The binder covered a largely hydrophobic surface of an Escherichia coli glycosyltransferase, made up of helical faces and the exposed edge of a β-strand.

Target sequence: MNDSSRSFSVLMSLYYKEDPVYLDSCFASLANQLLLPTEIVCVFDGPLNAELESVVFKWSEKLNITIVRLPVNVGLGNALNNGLAHCSFDIVARMDSDDICLPERFQKQIPLFLVIKTLYC

Starting minibinder sequence: MKLSYDEAVERLKEKLGSSDEESRKIIDDIIEANLAVVEEDGKIVFPEFYSNASEAPTDMVFKKN

Predicted complex (target, then binder):
Amino acid sequence: MNDSSRSFSVLMSLYYKEDPVYLDSCFASLANQLLLPTEIVCVFDGPLNAELESVVFKWSEKLNITIVRLPVNVGLGNALNNGLAHCSFDIVARMDSDDICLPERFQKQIPLFLVIKTLYC
Amino acid sequence: MKLSYDEAVERLKEKLGSSDEESRKIIDDIIEANLAVVEEDGKIVFPEFYSNASEAPTDMVFKKN
């Protein structure tokens, strides 16, 4: 089997009230992962302000960010479900935009998740 | 998927050829990493497809359907 079995998507949603400082720290923590996400699907749940968009575009230089723009705010659940359809990989890691991941999160979680998959066979 | 602790251990032993001790450690590590939830009856709920992504806990890793 090819090595794409370890590829995974991070899924997150933003709306206009998000704090750009917290968002910057969130992306920084994703960039500091020992096992980097293969892509980040970032849903814009309605229009965002310039500060928030600037943060996302800055981090797009270091992270593989796929932006999904929704024309109106539809709420967290619907936004995430829209983003899920755009994830390129079967393995999805959920991430709140105001949270910080320790550097070892995916290094620990992804191999253990692959073990979990053997329970389904 | 919902299994008892002992059922999960037995499946790992079959699939990985691991010892009882190794398999128990792997299950414990999965729970500690928030990749499975232990319910009040003691059974362990492992990730599965979520039809609604918001139903997945934050910090969870799951399989997209």

The binder had 65 residues, so all higher numbers refer to the target. Its helices and neighbouring segments lay against target Leu112, Ile116, Leu119 and Tyr120, while its last strand paired with target Val92 and Arg94. All structures and outcomes were computed, and none was tested experimentally.

## Trial 1: position 56

Ala56Met, evaluated against the target, gave no change in predicted affinity. This loop residue hydrogen-bonded to Arg94 through its backbone both before and after, and the longer side chain found no partner. The starting sequence remained the working design.

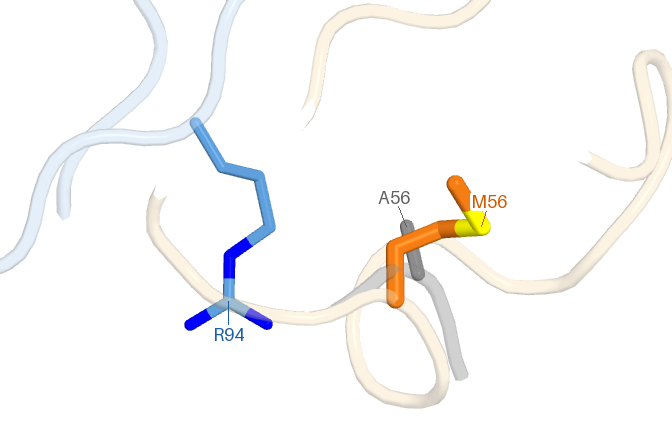
Ala56Met beside target Arg94, with the old side chain gray, the new one orange and target residues blue. Throughout, dashed lines are the polar contacts of just the one model drawn; some don't hold up in repeat predictions, and the text doesn't count them.

## Trial 2: positions 30, 51 and 59

Under Ile30Trp, Ser51Asn and Asp59Ser, the modelled interaction was strongly disfavoured. No reliable complex emerged. Ile30, on the binder's second helix, had rested against Leu112 and Ile116, where tryptophan may have been too bulky, although the two loop substitutions could also have contributed.

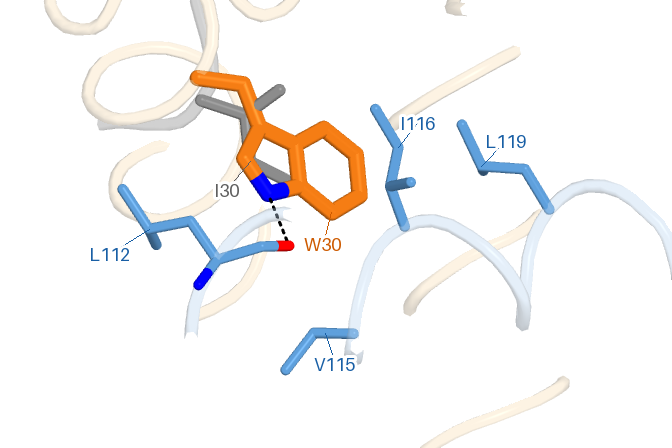
Ile30Trp with target Leu112, Val115, Ile116 and Leu119.

## Trial 3: positions 35, 60 and 61

Leu35Gly with Met60Tyr and Val61Ile was likely a setback. Glycine gave up the loop's packing against Gln109, Leu112 and Ile116, and the binder shifted. Its last strand slipped by one residue, Tyr60 taking over much of Val61's site and Ile61 pairing with Val92.

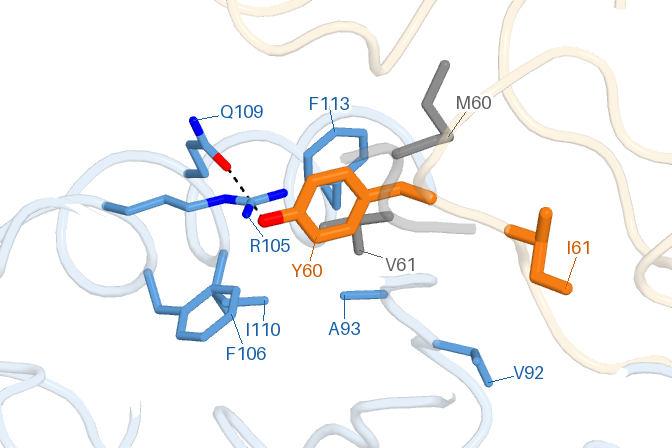
Met60Tyr and Val61Ile with target Val92, Ala93, Gln109 and Phe113.

## Trial 4: position 50

With Tyr50Glu, predicted binding stayed put. The loop tyrosine had only grazed Leu84, and glutamate made no lasting contact, suggesting a peripheral position.

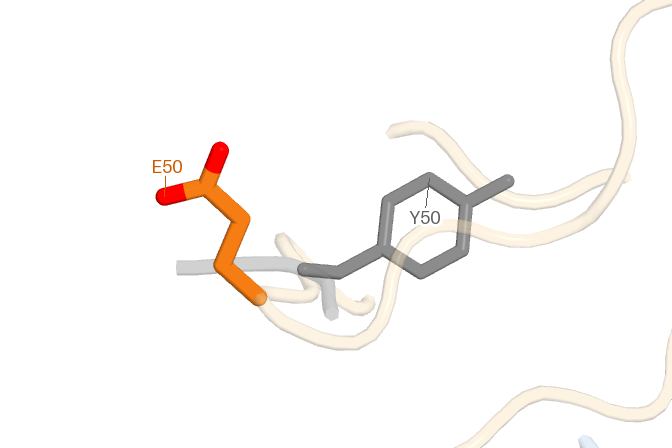
Tyr50Glu, with the old binder laid onto the new pose and no target residue near enough to draw.

## Trial 5: position 46

Phe46Val was set against the working design, and its computed binding was inferior. Phe46, on the third strand, had packed against Ile116 and Leu119 and formed a backbone hydrogen bond to Tyr120. Valine touched Ile116 and Tyr120 but lost both that bond and Leu119, probably being too short to span the patch.

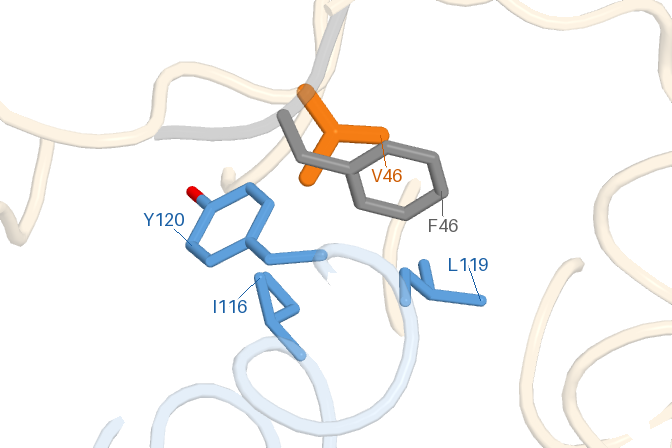
Phe46Val with target Ile116, Leu119 and Tyr120.

## Trial 6: positions 30, 54 and 59

Ile30Tyr, Ser54Ala and Asp59Met gave a large loss in predicted affinity. The binder had no dependable placement. Positions 54 and 59 had hydrogen-bonded through their backbones, which suggested the aromatic ring at position 30 as the likelier cause, without isolating it.

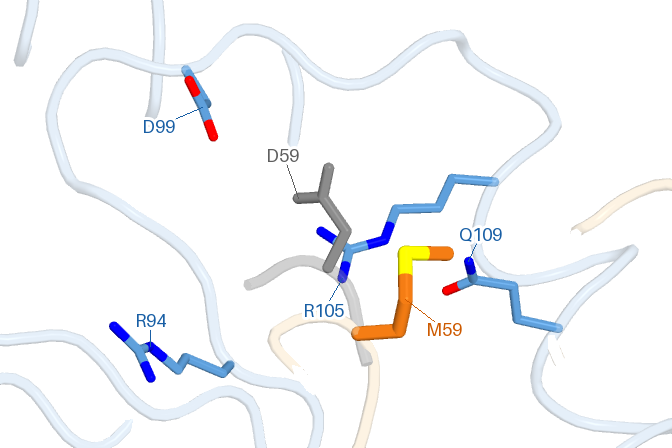
Asp59Met with target Arg94, Asp99, Arg105 and Gln109.

## Trial 7: positions 1, 30 and 59

Under Met1Arg, Ile30Phe and Asp59Arg, the interaction was expected to be heavily disfavoured. Again no credible complex formed. Arginine at position 59 might have complemented Asp99, but it came with another ring at position 30 and a charge where Met1 had packed against Leu119 and Tyr120.

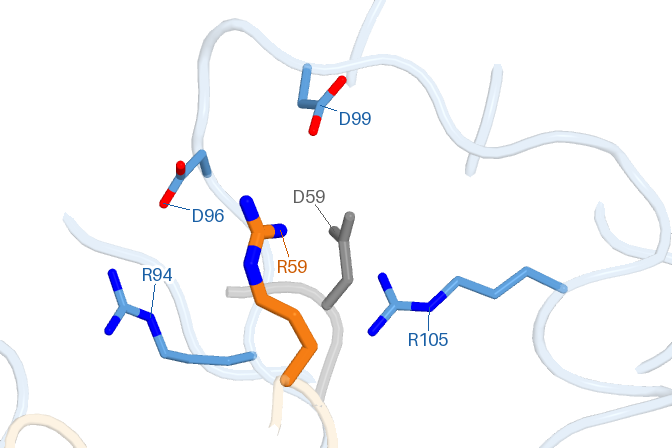
Asp59Arg, laid onto the earlier design's pose, with target Arg94, Asp96, Asp99 and Arg105.

## Trial 8: positions 39, 53 and 61

Glu39Leu with Ala53Pro and Val61Ile was likely a wash. Position 39 stayed off the interface. Pro53 extended alanine's contact with Leu80 to target Leu11 and Leu84, and Ile61 additionally reached Phe106. The loss of hydrogen bonds from the binder's loop to Asn81 may have offset this packing.

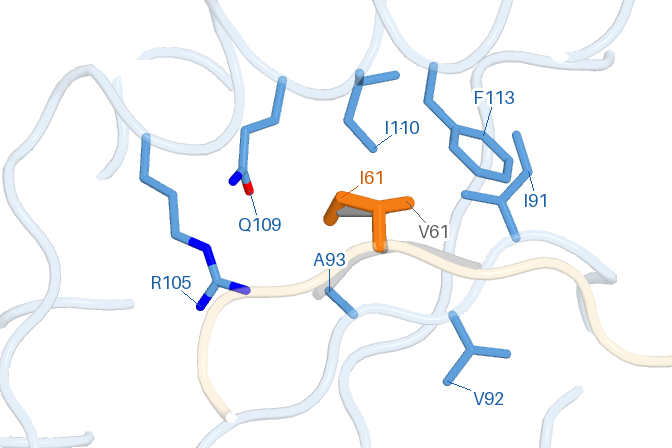
Val61Ile with target Ala93, Gln109, Ile110 and Phe113.

## Trial 9: position 47

With Pro47Glu, modelled binding held level. This loop position lost its backbone hydrogen bond to Tyr120 and merely brushed that residue, so the bond appeared dispensable.

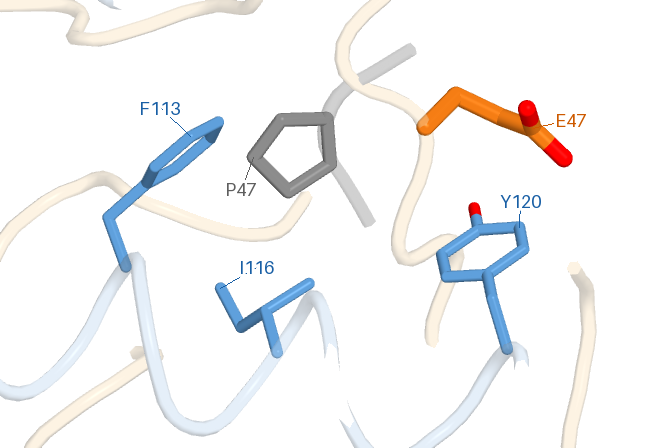
Pro47Glu with target Phe113, Ile116 and Tyr120.

## Trial 10: positions 1, 46 and 64

The variant with Met1Asp, Phe46Leu and Lys64Arg was predicted to be inferior to the working design. Arg64 preserved lysine's hydrogen bonds to Leu84, Cys87 and Asp90. However, Asp1 left Leu119 and Tyr120, and Leu46 touched only Tyr120, so reduced cover of this hydrophobic patch was the probable cause.

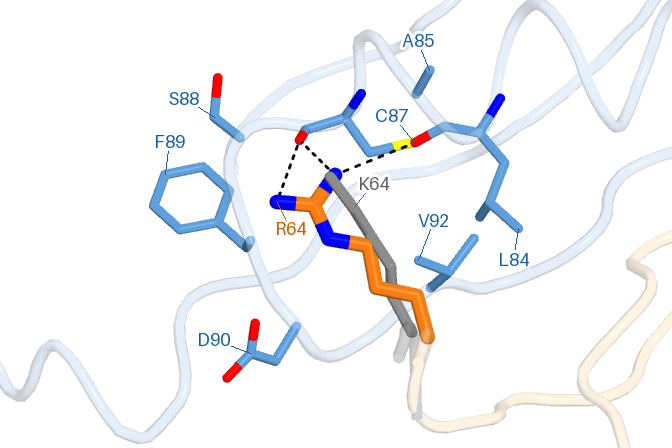
Lys64Arg with target Leu84, Cys87 and Asp90.

## Trial 11: position 35

Leu35Gly alone gave a large loss in computed affinity. No trustworthy pose remained, presumably because glycine removed the side chain bridging Gln109, Leu112 and Ile116 and loosened the loop. The milder outcome of trial 3 may have reflected its shifted pose.

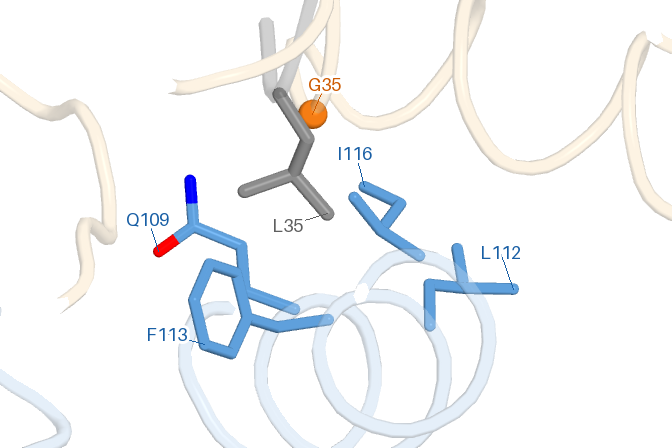
Leu35Gly with target Gln109, Leu112, Phe113 and Ile116.

## Trial 12: positions 45, 53 and 54

Under Val45Phe, Ala53Pro and Ser54Glu, the predicted interaction was essentially unaffected. Position 45 stayed clear of the target. Pro53 again reached target Leu11 and Leu84, while Glu54 kept the backbone bond to Arg94 and added contacts with Leu76 and Gly77. Why these brought no benefit was unclear.

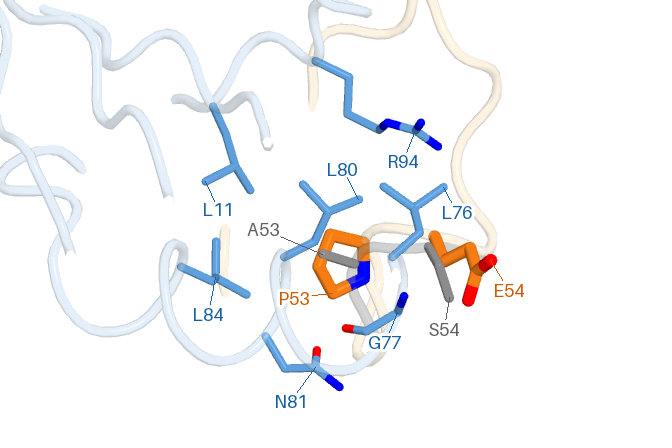
Ala53Pro and Ser54Glu with target Leu11, Gly77, Leu80, Leu84 and Arg94.

## Trial 13: positions 35, 54 and 60

Leu35Thr with Ser54Thr and Met60Glu was likely a step backwards. The smaller, more polar Thr35 retained only Ile116, and Thr54 lost the bond to Arg94. Glu60 kept its strand pairing and added hydrogen bonds to Arg105 and Gln109, apparently too little to compensate.

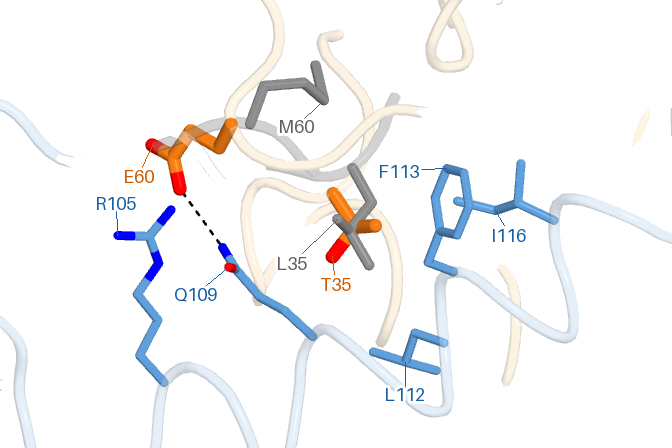
Met60Glu and Leu35Thr with target Arg105, Gln109, Leu112 and Ile116.

## Trial 14: positions 1, 12 and 30

With Met1Val, Leu12Phe and Ile30Lys, expected binding fell sharply. The complex could not be modelled with confidence. Lysine plausibly brought a charge against Leu112 and Ile116, although the other substitutions both altered residues that had packed against Leu119.

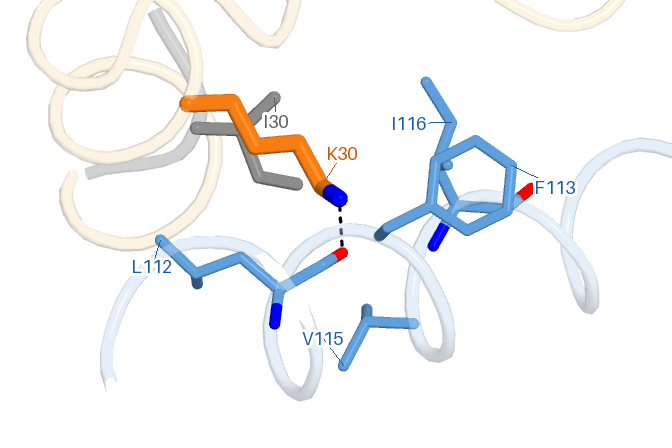
Ile30Lys with target Leu112, Phe113, Val115 and Ile116.

## Trial 15: positions 16, 30 and 57

Beside the working design, the variant with Leu16Ile, Ile30Leu and Pro57Val showed inferior predicted binding. Leu30 kept isoleucine's partners, Ile16 met Thr118 instead of grazing Val115, and Val57 made no stable contact. Nearby, binder Leu35 exchanged Ile116 for Phe113. No single substitution clearly explained the decline.

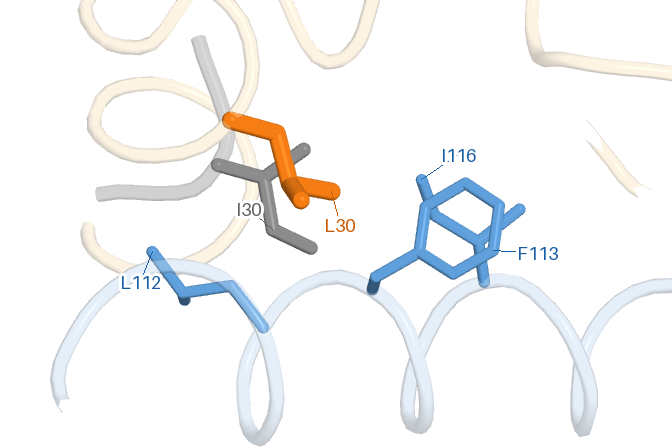
Ile30Leu with target Leu112, Phe113 and Ile116.

## Trial 16: positions 11, 16 and 59

Arg11Lys, Leu16Met and Asp59Asn gave a gain in predicted affinity. Asp59 had sat near the like-charged Asp99, whereas neutral asparagine hydrogen-bonded to it. On the first helix, Met16 packed against Val115, which leucine had only grazed, and Lys11 stayed against Leu119 without arginine's hydrogen bond. Binder Lys63 also gained a salt bridge to Asp90. Relieved repulsion and closer packing were both plausible causes, and all three substitutions entered the working design.

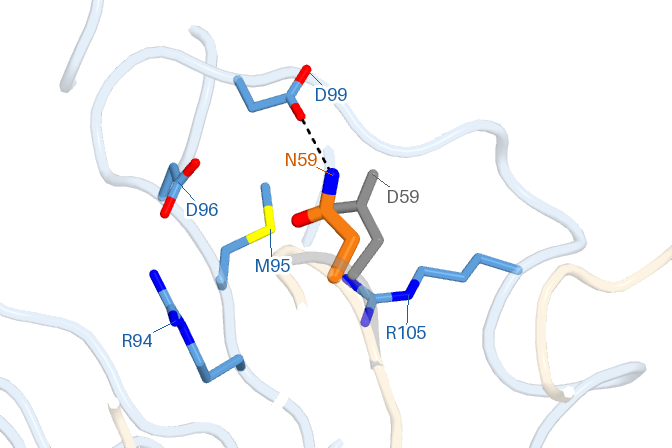
Asp59Asn with target Arg94, Asp96, Asp99 and Arg105.

## Trial 17: position 57

Under Pro57Ile, the modelled interaction was favoured over that of the new working design. Proline had scarcely touched Arg94 and isoleucine made no persistent contact, so the effect was probably indirect. Binder Leu35 gained Phe113, Ala53 gained Leu84, and Phe49 met Tyr120 as Phe46 and Glu48 left it. The loop may have resettled, though valine here had brought no net gain in trial 15's combination. The substitution was retained.

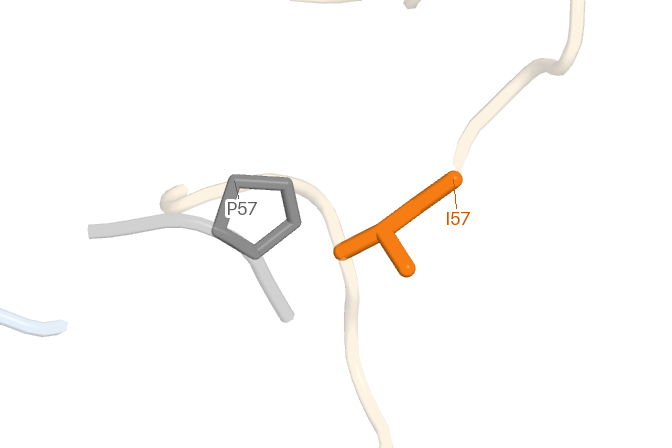
Pro57Ile, with no target residue near enough to draw.

## The resulting design and the target's preferences

The best design carried Arg11Lys, Leu16Met, Pro57Ile and Asp59Asn, and was predicted to bind far better than the start.

Final sequence: MKLSYDEAVEKLKEKMGSSDEESRKIIDDIIEANLAVVEEDGKIVFPEFYSNASEAITNMVFKKN

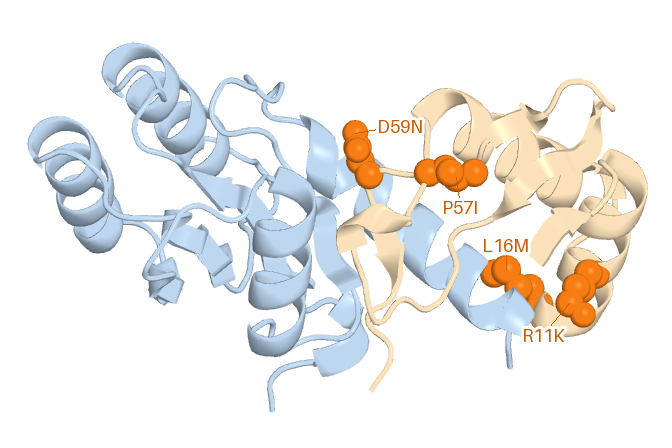
The final complex, with the target pale blue, the binder pale orange and side chains differing from the start as orange spheres.

The predictions favoured hydrophobic cover of the target helix running from Gln109 to Tyr120. Leucine at binder position 35 had the clearest support, followed by phenylalanine at 46, and smaller residues at either were disfavoured. Isoleucine appeared to suit position 30, since aromatic residues and lysine always accompanied loss of the pose, though none was tested alone. Nonpolar Met1, Leu12 and Met16 completed this cover, and charge at position 1 appeared only in poorer variants.

Along the target strand, the models favoured backbone pairing with Asp90, Val92 and Arg94. The final register had moved by one residue, with binder Asn59, Val61 and Lys63 making these bonds and hydrophobic Met60 and Phe62 facing Phe113. A neutral amide at position 59 seemed preferable to an acid near Asp99, and isoleucine was preferred to proline at 57. Substitutions at positions 47, 50 and 56, and extra contacts from 53 and 54, offered little predicted benefit.